Nanobody design against a Bifidobacterium DUF3168 domain-containing protein

Target sequence: MPSTIDPVSLIVSWLTEHPVDRMSVSTTVPADRDPPFTTVRRTGGQLGLLHDTPLLTVRVWHVSEAEAMEAGRRTLDVLRRMSVEHPAVHSLDVLSLYTDRDPDTGRWYAELNLQVGLAPTLPELY

Starting nanobody, numbered sequentially along the chain: QVQLQESGGGLVQPGGSLRLSCSASGSDINLYLMGWYRQALGKQRELVANINRSGYSFYIDSVKGRFTISRDNAKNMVYLQMNSLKPEDTAVYFCNAFEKGRGGSDGIDQYWGQGTQVTVSS

Folding the sequences together gives this model.
């Protein structure tokens, strides 16, 4: 079966290789780690079919609202380079960037909601 | 369930200014994340700017430095001040509110106004 590119893994790898403020990047909120850190999850495009434009949510967790927004803006700058530099990413559109506070933990985060256009999969020719 | 009504659109020459207003009713906007979006003819609706409940704002690059989003929670109003307008700013402008669920609910509802036309041409 042909393999498909996991957009969450793409974003996690990219942010890990181009870190913002040496933040760790994961798909779940660490249980015993204080901010700052970044989480990535897919929030839309429930299908991973031949090609799609997955919706991704990147949350940049920090100690205050102001620091979360600033780190969020820097994270966006790093992500925008992806559509220029990463061969698997055709486009990256920002749908929103806002800060909020998790009601359960009181932690601040900046939330980036992105529409990512994956490059078409082309068979490798010999 | 908030209801949004935009106003302040119109015809303006390049380099001109307009101030869009978004009047909210049925709920207090201090509960919402607010934004302005625009849709040019034949194009997808795109984010222009958004502002969180604390007044922190974000702008797309093409409007940064020219547009200013603000909110007046006491008057239940959101504004978009648009300066140095260009023909490429021509679009229908929509006010948007995001509602987050209370007490940890993950529902996010969006509410849209009907839009106001901005036309920048000589």
């Amino acid at each position: 079966m042909p393999s498909t590119i996991d957009p969450v893994s793409l974003i996690v790898s990219w942010l890990t290789e181009h870190p913002v403020d040496r933040m760790s990047v994961s798909t779940t909120v660490p249980a015993d780690r204080d901010p700052p850190f970044t989480t990535v999850r897919r929030t839309g495009g429930q299908l991973g079919l031949l090609h799609d434009t997955p919706l991704l949510t990147v949350r940049v967790w920090h100690v205050s609202e102001a620091e979360a927004m600033e780190a969020g803006r820097r994270t966006l700058d790093v992500l925008r380079r992806m559509s220029v530099e990463h061969p698997a990413v055709h486009s990256l559109d920002v749908l929103s960037l806002y800060t909020d506070r998790d009601p359960d933990t009181g932690r601040w985060y900046a939330e980036l909601n992105l529409q990512v256009g994956l490059a078409p999969t082309l068979p490798e020719l010999y | 369930q908030v209801q949004l009504q935009e106003s302040g659109g119109g015809l303006v020459q390049p380099g001109g200014s307009l101030r869009l207003s978004c009047s909210a009713s049925g709920s207090d906007i201090n509960l919402y994340l607010m934004g302005w979006y625009r849709q040019a003819l034949g194009k997808q609706r795109e984010l222009v700017a958004n502002i969180n409940r604390s007044g922190y704002s974000f702008y797309i690059d093409s409007v940064k430095g020219r547009f200013t989003i603000s909110r007046d929670n006491a008057k239940n109003m959101v504004y978009l001040q648009m300066n140095s307008l260009k023909p490429e700013d021509t679009a229908v402008y929509f006010c948007n509110a995001f509602e987050k669920g209370r007490g940890g609910s993950d529902g996010i509802d969006q509410y849209w106004g009907q839009g106001t036309q901005v036309t920048v041409s000589s």

All structures and binding effects described here are computed, not measured.

Step 1. The double replacement Y56T and G101L, in the binder's CDR2 and CDR3, is predicted to hurt binding. It trades an aromatic ring for a small hydroxyl side chain and puts leucine in place of a flexible glycine. Neither the starting design nor the variant docks convincingly, so no contacts explain the decline. The starting design remains the parent sequence.

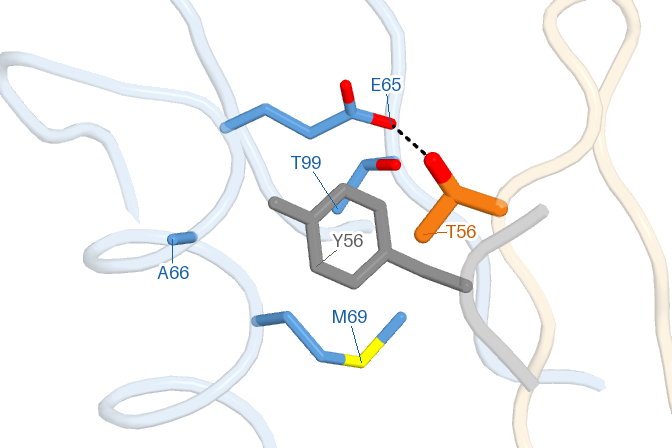
Y56T near target E65, A66, M69 and T99, with the old side chain in gray, the new one in orange and target residues in blue. In every panel, a dashed line is a polar contact in that particular model; the text follows the consensus of the predictions, so the two can differ.

Step 2. As a variant of the parent sequence, Y56T alone is a weaker predicted binder. Its placement on the target is still uncertain. Shrinking this CDR2 side chain is unfavorable in this background even without G101L, and it is not kept.

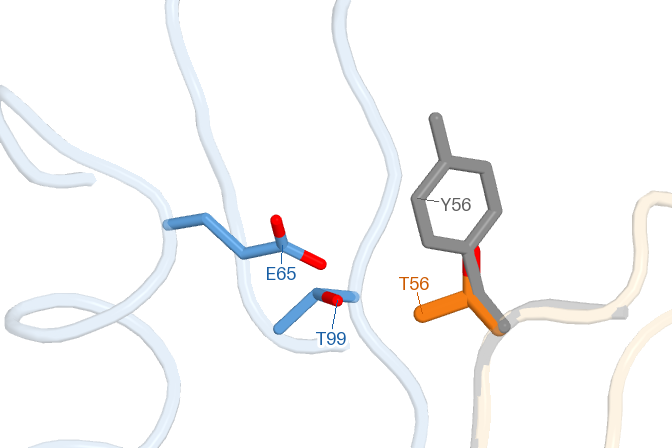
Y56T in an overlay of the two designs, with target E65 and T99.

Step 3. Predicted affinity for S54I with F58W: compromised. Both replacements add hydrophobic bulk to CDR2, and the first also removes a hydroxyl. No reliable binding mode emerges and their effects cannot be separated. Both are dropped.

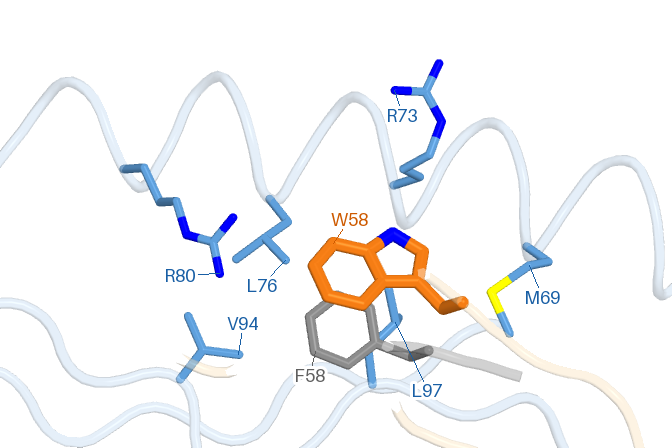
F58W with target R73, L76, V94 and L97.

Step 4. With G101L alone, modelled target binding is diminished. Leucine may restrict a CDR3 backbone that glycine leaves free to bend, but there is no dependable complex in which to check this. The glycine stays.

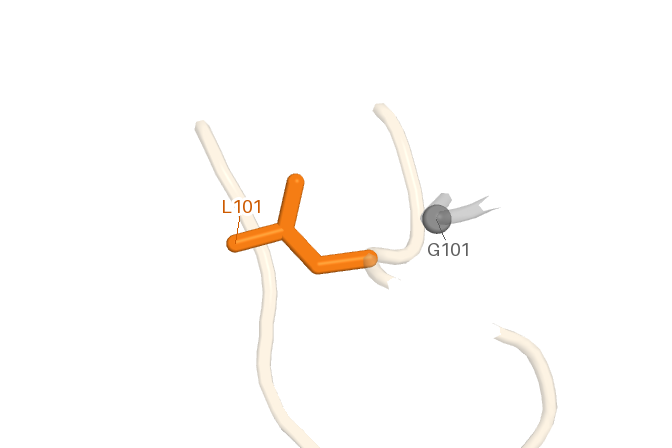
G101L in an overlay of the two designs, with no target residue close enough to draw.

Step 5. By the model's reckoning, the S57T variant is a weaker binder than the parent sequence. Threonine keeps the hydroxyl at this CDR2 position and adds a methyl group. The docking remains unresolved and offers no reason for the loss. The serine is retained.

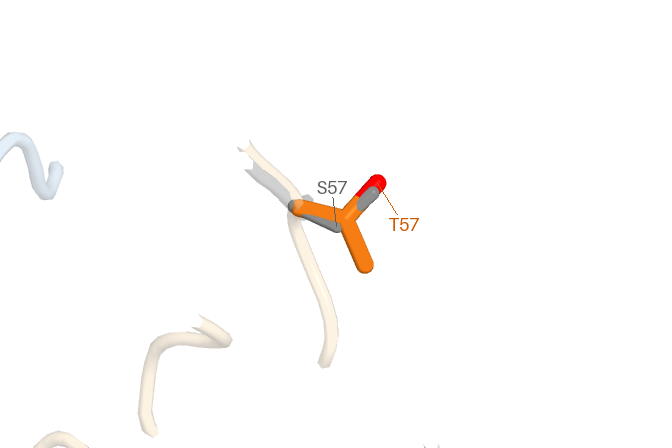
S57T, with no target residue close enough to draw.

Step 6. The N50D change, at the start of CDR2, is expected to hurt binding. Aspartate is about the size of asparagine, but it carries a negative charge and lacks the amide's hydrogen-bond donor. Without a trustworthy pose, neither difference can be tied to a contact. The replacement is discarded.

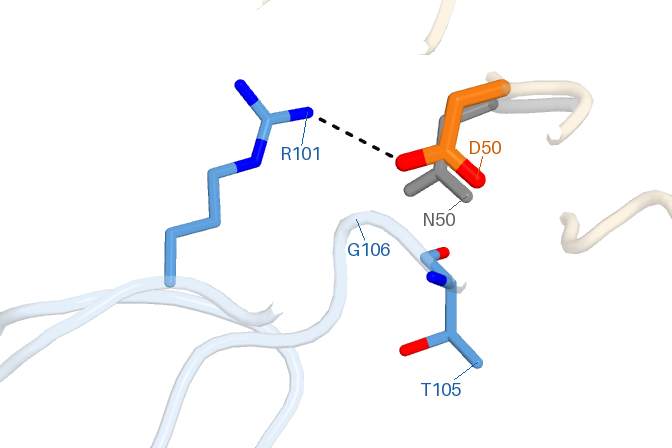
N50D in an overlay of the two designs, with target R101, T105 and G106.

Step 7. As a variant of the parent sequence, N50S is computed to bind more weakly. Serine is neutral and shorter, so charge cannot be the common cause of the two losses at this position. The reach of the asparagine amide may matter, although the binder again has no well-defined position. N50 stays.

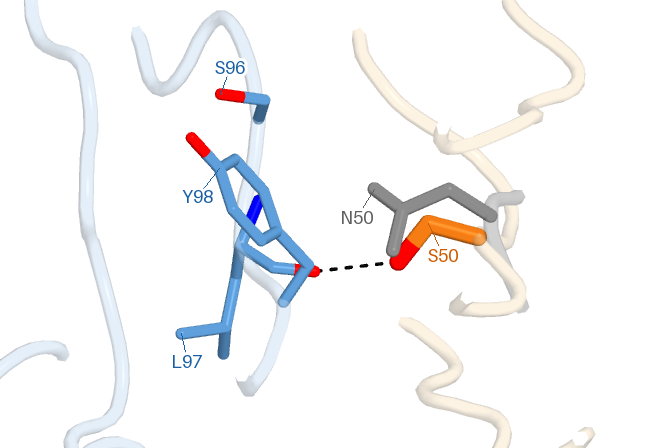
N50S with target S96, L97 and Y98.

Step 8. Predicted affinity for K100Y: compromised. This replacement exchanges a flexible, positively charged CDR3 side chain for a neutral aromatic one. The complex is too uncertain to show why that is unfavorable, and the parent sequence is still the starting design.

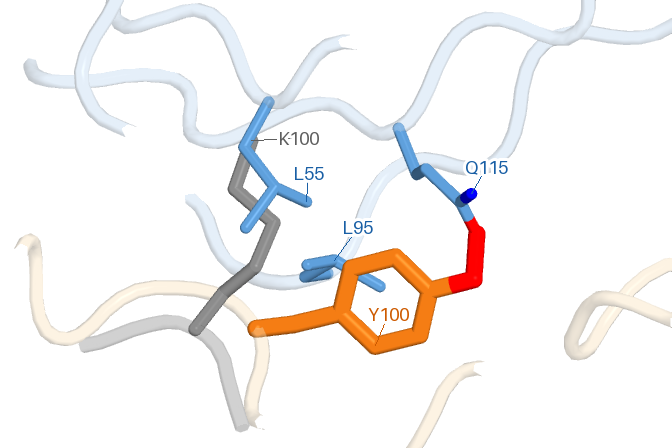
K100Y in an overlay of the two designs, with target L55, L95 and Q115.

Step 9. With Y56T and G104D together, modelled target binding is enhanced. The binder now takes up a credible pose. In CDR2, T56 hydrogen-bonds to the target's helix residue E65 and rests against it. In CDR3, D104 forms a salt bridge with R41 on a target strand. A hydroxyl suits the glutamate and a carboxylate suits the arginine, so the two loops plausibly anchor each other. Y56T alone was unfavorable in step 2, which points to G104D or to the combination, but G104D is not tested alone. Both replacements enter the parent sequence.

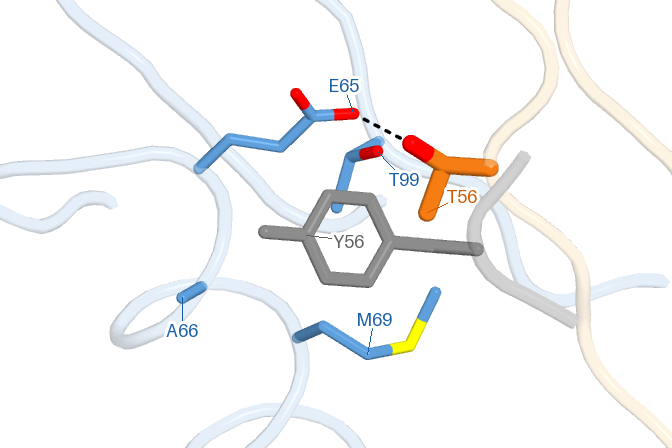
Y56T with target E65, A66, M69 and T99.

Step 10. By the model's reckoning, the L33M variant is a stronger binder than the parent sequence. In CDR1, L33 lies against target Y98. Methionine keeps that contact and also reaches target D100. Its longer, unbranched side chain probably follows the strand surface better while staying nonpolar next to the tyrosine ring. M33 is carried forward.

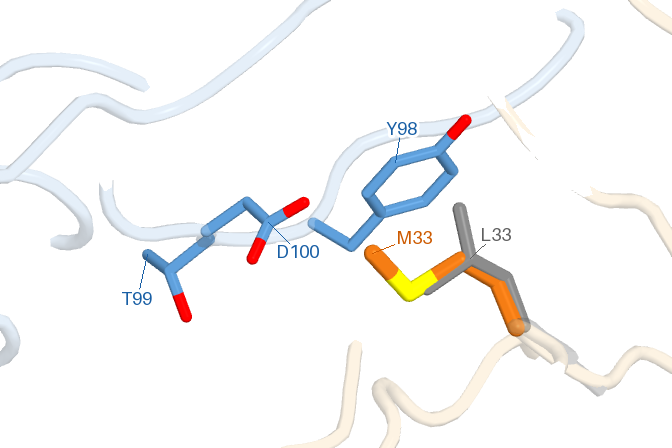
L33M with target Y98, T99 and D100.

Step 11. The paired CDR2 change R53Y and F58W is predicted to hurt binding severely. In the parent sequence, binder R53 makes a salt bridge with target D100, and binder F58 sits against target R73, L76 and L97, where helix meets strand. The variant has no reliable pose. Tyrosine cannot supply the positive charge, and tryptophan may be too large for the phenylalanine's site. Either could be responsible, and neither is kept.

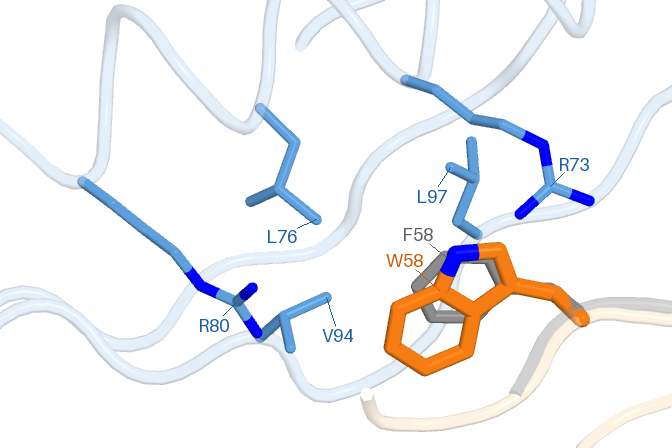
F58W in an overlay of the two designs, with target R73, L76, R80, V94 and L97.

Step 12. As a variant of the current parent sequence, S57T is a weaker predicted binder, as it was in step 5. Serine and threonine both only graze target M69, so the extra methyl gains nothing locally. Elsewhere, binder D106 comes to rest on target R41, while binder M33 loses its contact with target D100. A small shift of the binder may be the cost, but the contacts at position 57 do not explain the result. S57 stays.

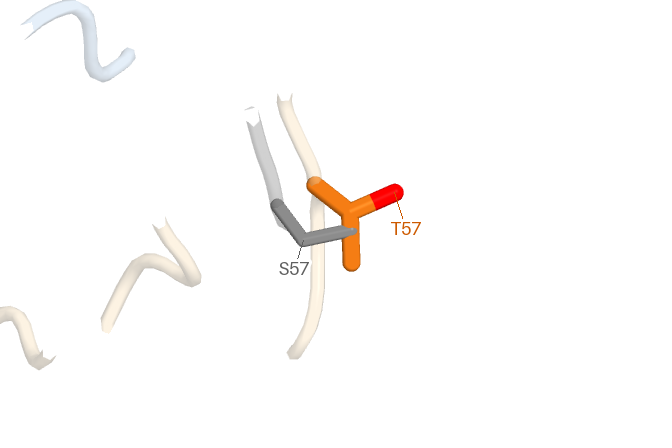
S57T, with no target residue near enough to be shown.

Step 13. Predicted affinity for S54K with F98V: badly compromised. Before the change, S54 in CDR2 just brushes target E65, and F98 in CDR3 packs against target Y98. Afterwards the docking is no longer dependable. Lysine might seem a good partner for the glutamate, but it is much longer than serine, and valine removes an aromatic contact at the same time. The loss cannot be assigned to either replacement, and both are dropped.

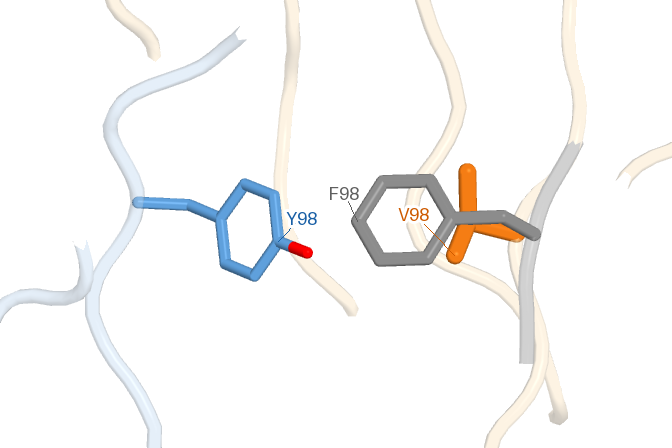
F98V in an overlay of the two designs, with target Y98.

Step 14. With D28I and D104G, modelled target binding is greatly diminished, and the defined pose disappears. D28, in CDR1, has no persistent contact with the target. D104, as modelled in this parent sequence, lies against target R41, hydrogen-bonds to it through the backbone and forms a salt bridge with target R59. Removing an acid from between two arginines is the likelier cause and agrees with step 9, although an effect of D28I is not excluded. Both aspartates are retained.

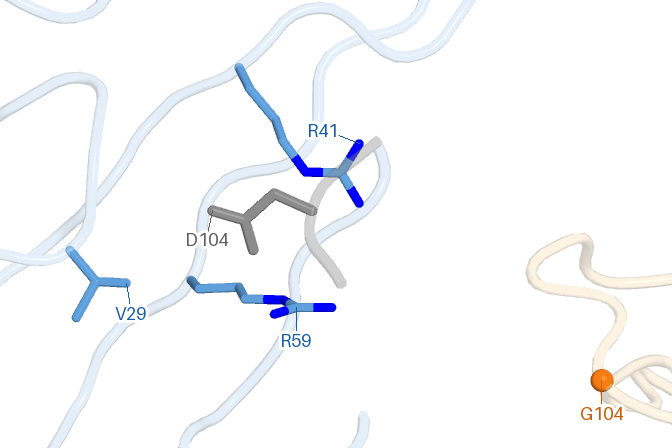
D104G in an overlay of the two designs, with target V29, R41 and R59.

Step 15. By the model's reckoning, the F98Q variant is a far weaker binder than the parent sequence. The binder's phenylalanine packs against target Y98, whereas glutamine makes only glancing contact with target L95, S96 and Y98. Binder M33 also loses touch with target D100. This single replacement suggests that the site needs a broad nonpolar ring, which neither glutamine nor the valine of step 13 provides. F98 stays.

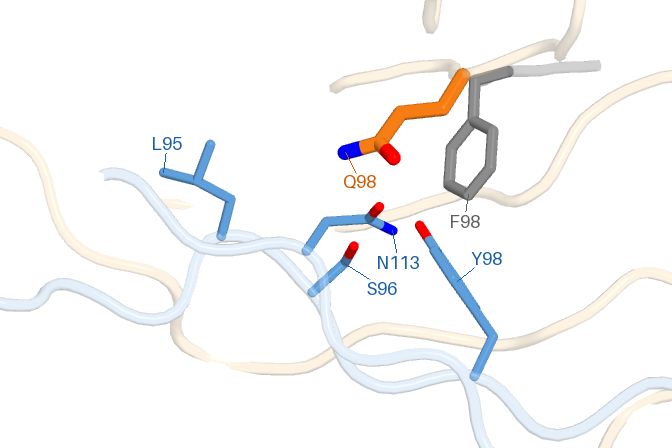
F98Q with target L95, S96, Y98 and N113.

Step 16. The S105W change, in CDR3, is predicted to help binding. Serine makes only slight contact with target R41. Tryptophan spreads over target L55, L95, S96, Y98 and N113, on the face of the strands. The gain probably comes from the indole covering two leucines and a tyrosine, a largely hydrophobic patch that serine is too small to reach. W105 joins the parent sequence.

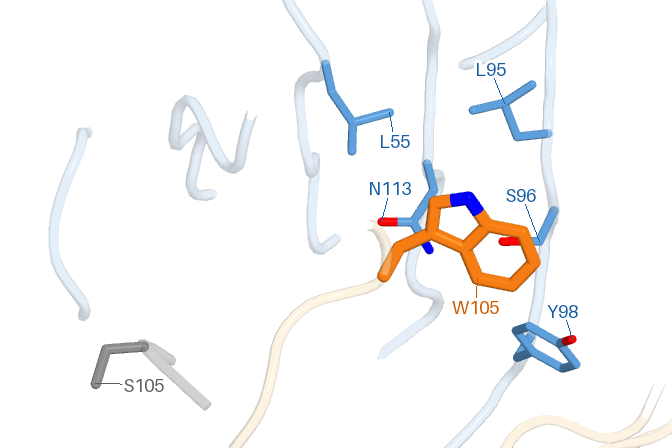
S105W in an overlay of the two designs, with target L55, L95, S96, Y98 and N113.

Step 17. As a variant of the parent sequence, N52Y is computed to bind far more weakly. In CDR2, N52 hydrogen-bonds to target E65 and to both the side chain and the backbone of target T99. With tyrosine, the binder has no convincing placement. The compact amide seems to fit a tight polar site where a large ring can neither find room nor make the same bonds. N52 is retained.

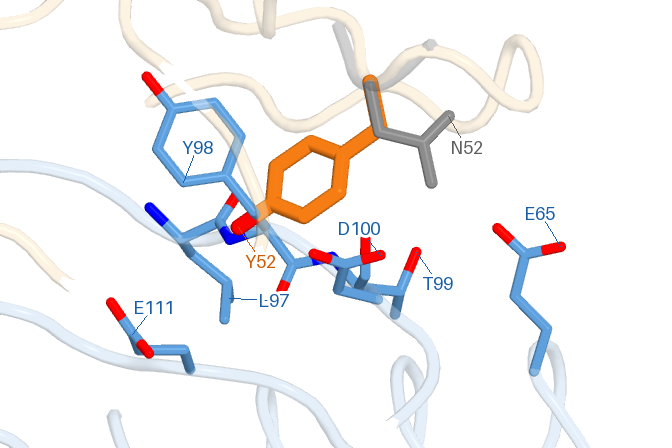
N52Y in an overlay of the two designs, with target E65, Y98, T99 and D100.

Step 18. Predicted affinity for T56I: essentially unaltered. Isoleucine gives up the threonine's hydrogen bond to target E65, but still packs against that residue and adds contact with target M69. Meanwhile, binder S54 picks up a hydrogen bond to E65. The extra packing and the substitute bond may offset the loss. With no clear gain, the parent sequence keeps T56.

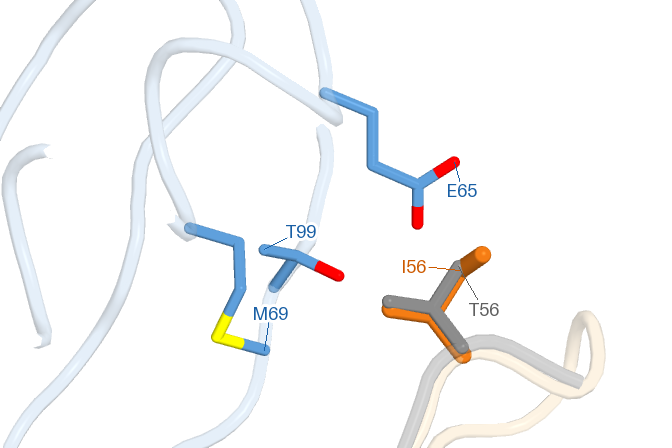
T56I with target E65, M69 and T99.

The best design overall is the one from step 16, carrying L33M, Y56T, G104D and S105W. It is predicted to bind far better than the starting design, and its modelled interface is moderately confident.

Final sequence: QVQLQESGGGLVQPGGSLRLSCSASGSDINLYMMGWYRQALGKQRELVANINRSGTSFYIDSVKGRFTISRDNAKNMVYLQMNSLKPEDTAVYFCNAFEKGRGDWDGIDQYWGQGTQVTVSS

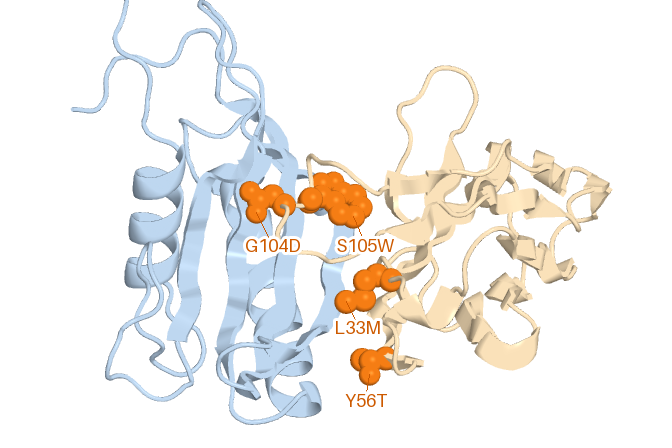
The whole final complex, with the target in pale blue, the binder in pale orange and the side chains that differ from the start as orange spheres.

On this target, the predictions favor nonpolar cover for the strand surface around Y98. The binder provides it with methionine at 33, phenylalanine at 98 and tryptophan at 105, the last also reaching target L55 and L95. Binder F58 covers target R73, L76 and L97. Two framework residues, never varied, extend the contact: L47 lies on target V94, L95 and S96, and Y37 hydrogen-bonds to the backbone of target L95.

Beside that patch, the predictions favor compact polar side chains in CDR2. Asparagine at 52 bonds to target E65 and T99, and asparagine at 50 bonds to the backbone of target L97. Position 57 does better as serine than as threonine, and its backbone bonds to target R73 in the final model. Position 56, next to target E65, accepts threonine or isoleucine.

Complementary charges complete the modelled interface. Binder D104 pairs with target R41, binder R53 with target D100, binder K100 with target E111, and binder D61 with target R80, although none of these salt bridges is tested alone in a well-defined pose. Like charges remain close in two places, binder K64 near target R73 and binder K100 near target R59.

The predictions argue most directly against a bulky ring at binder position 52 and a polar replacement for the ring at 98. They also discourage giving up R53 or D104, or enlarging S54 or F58, though that evidence comes only from paired replacements.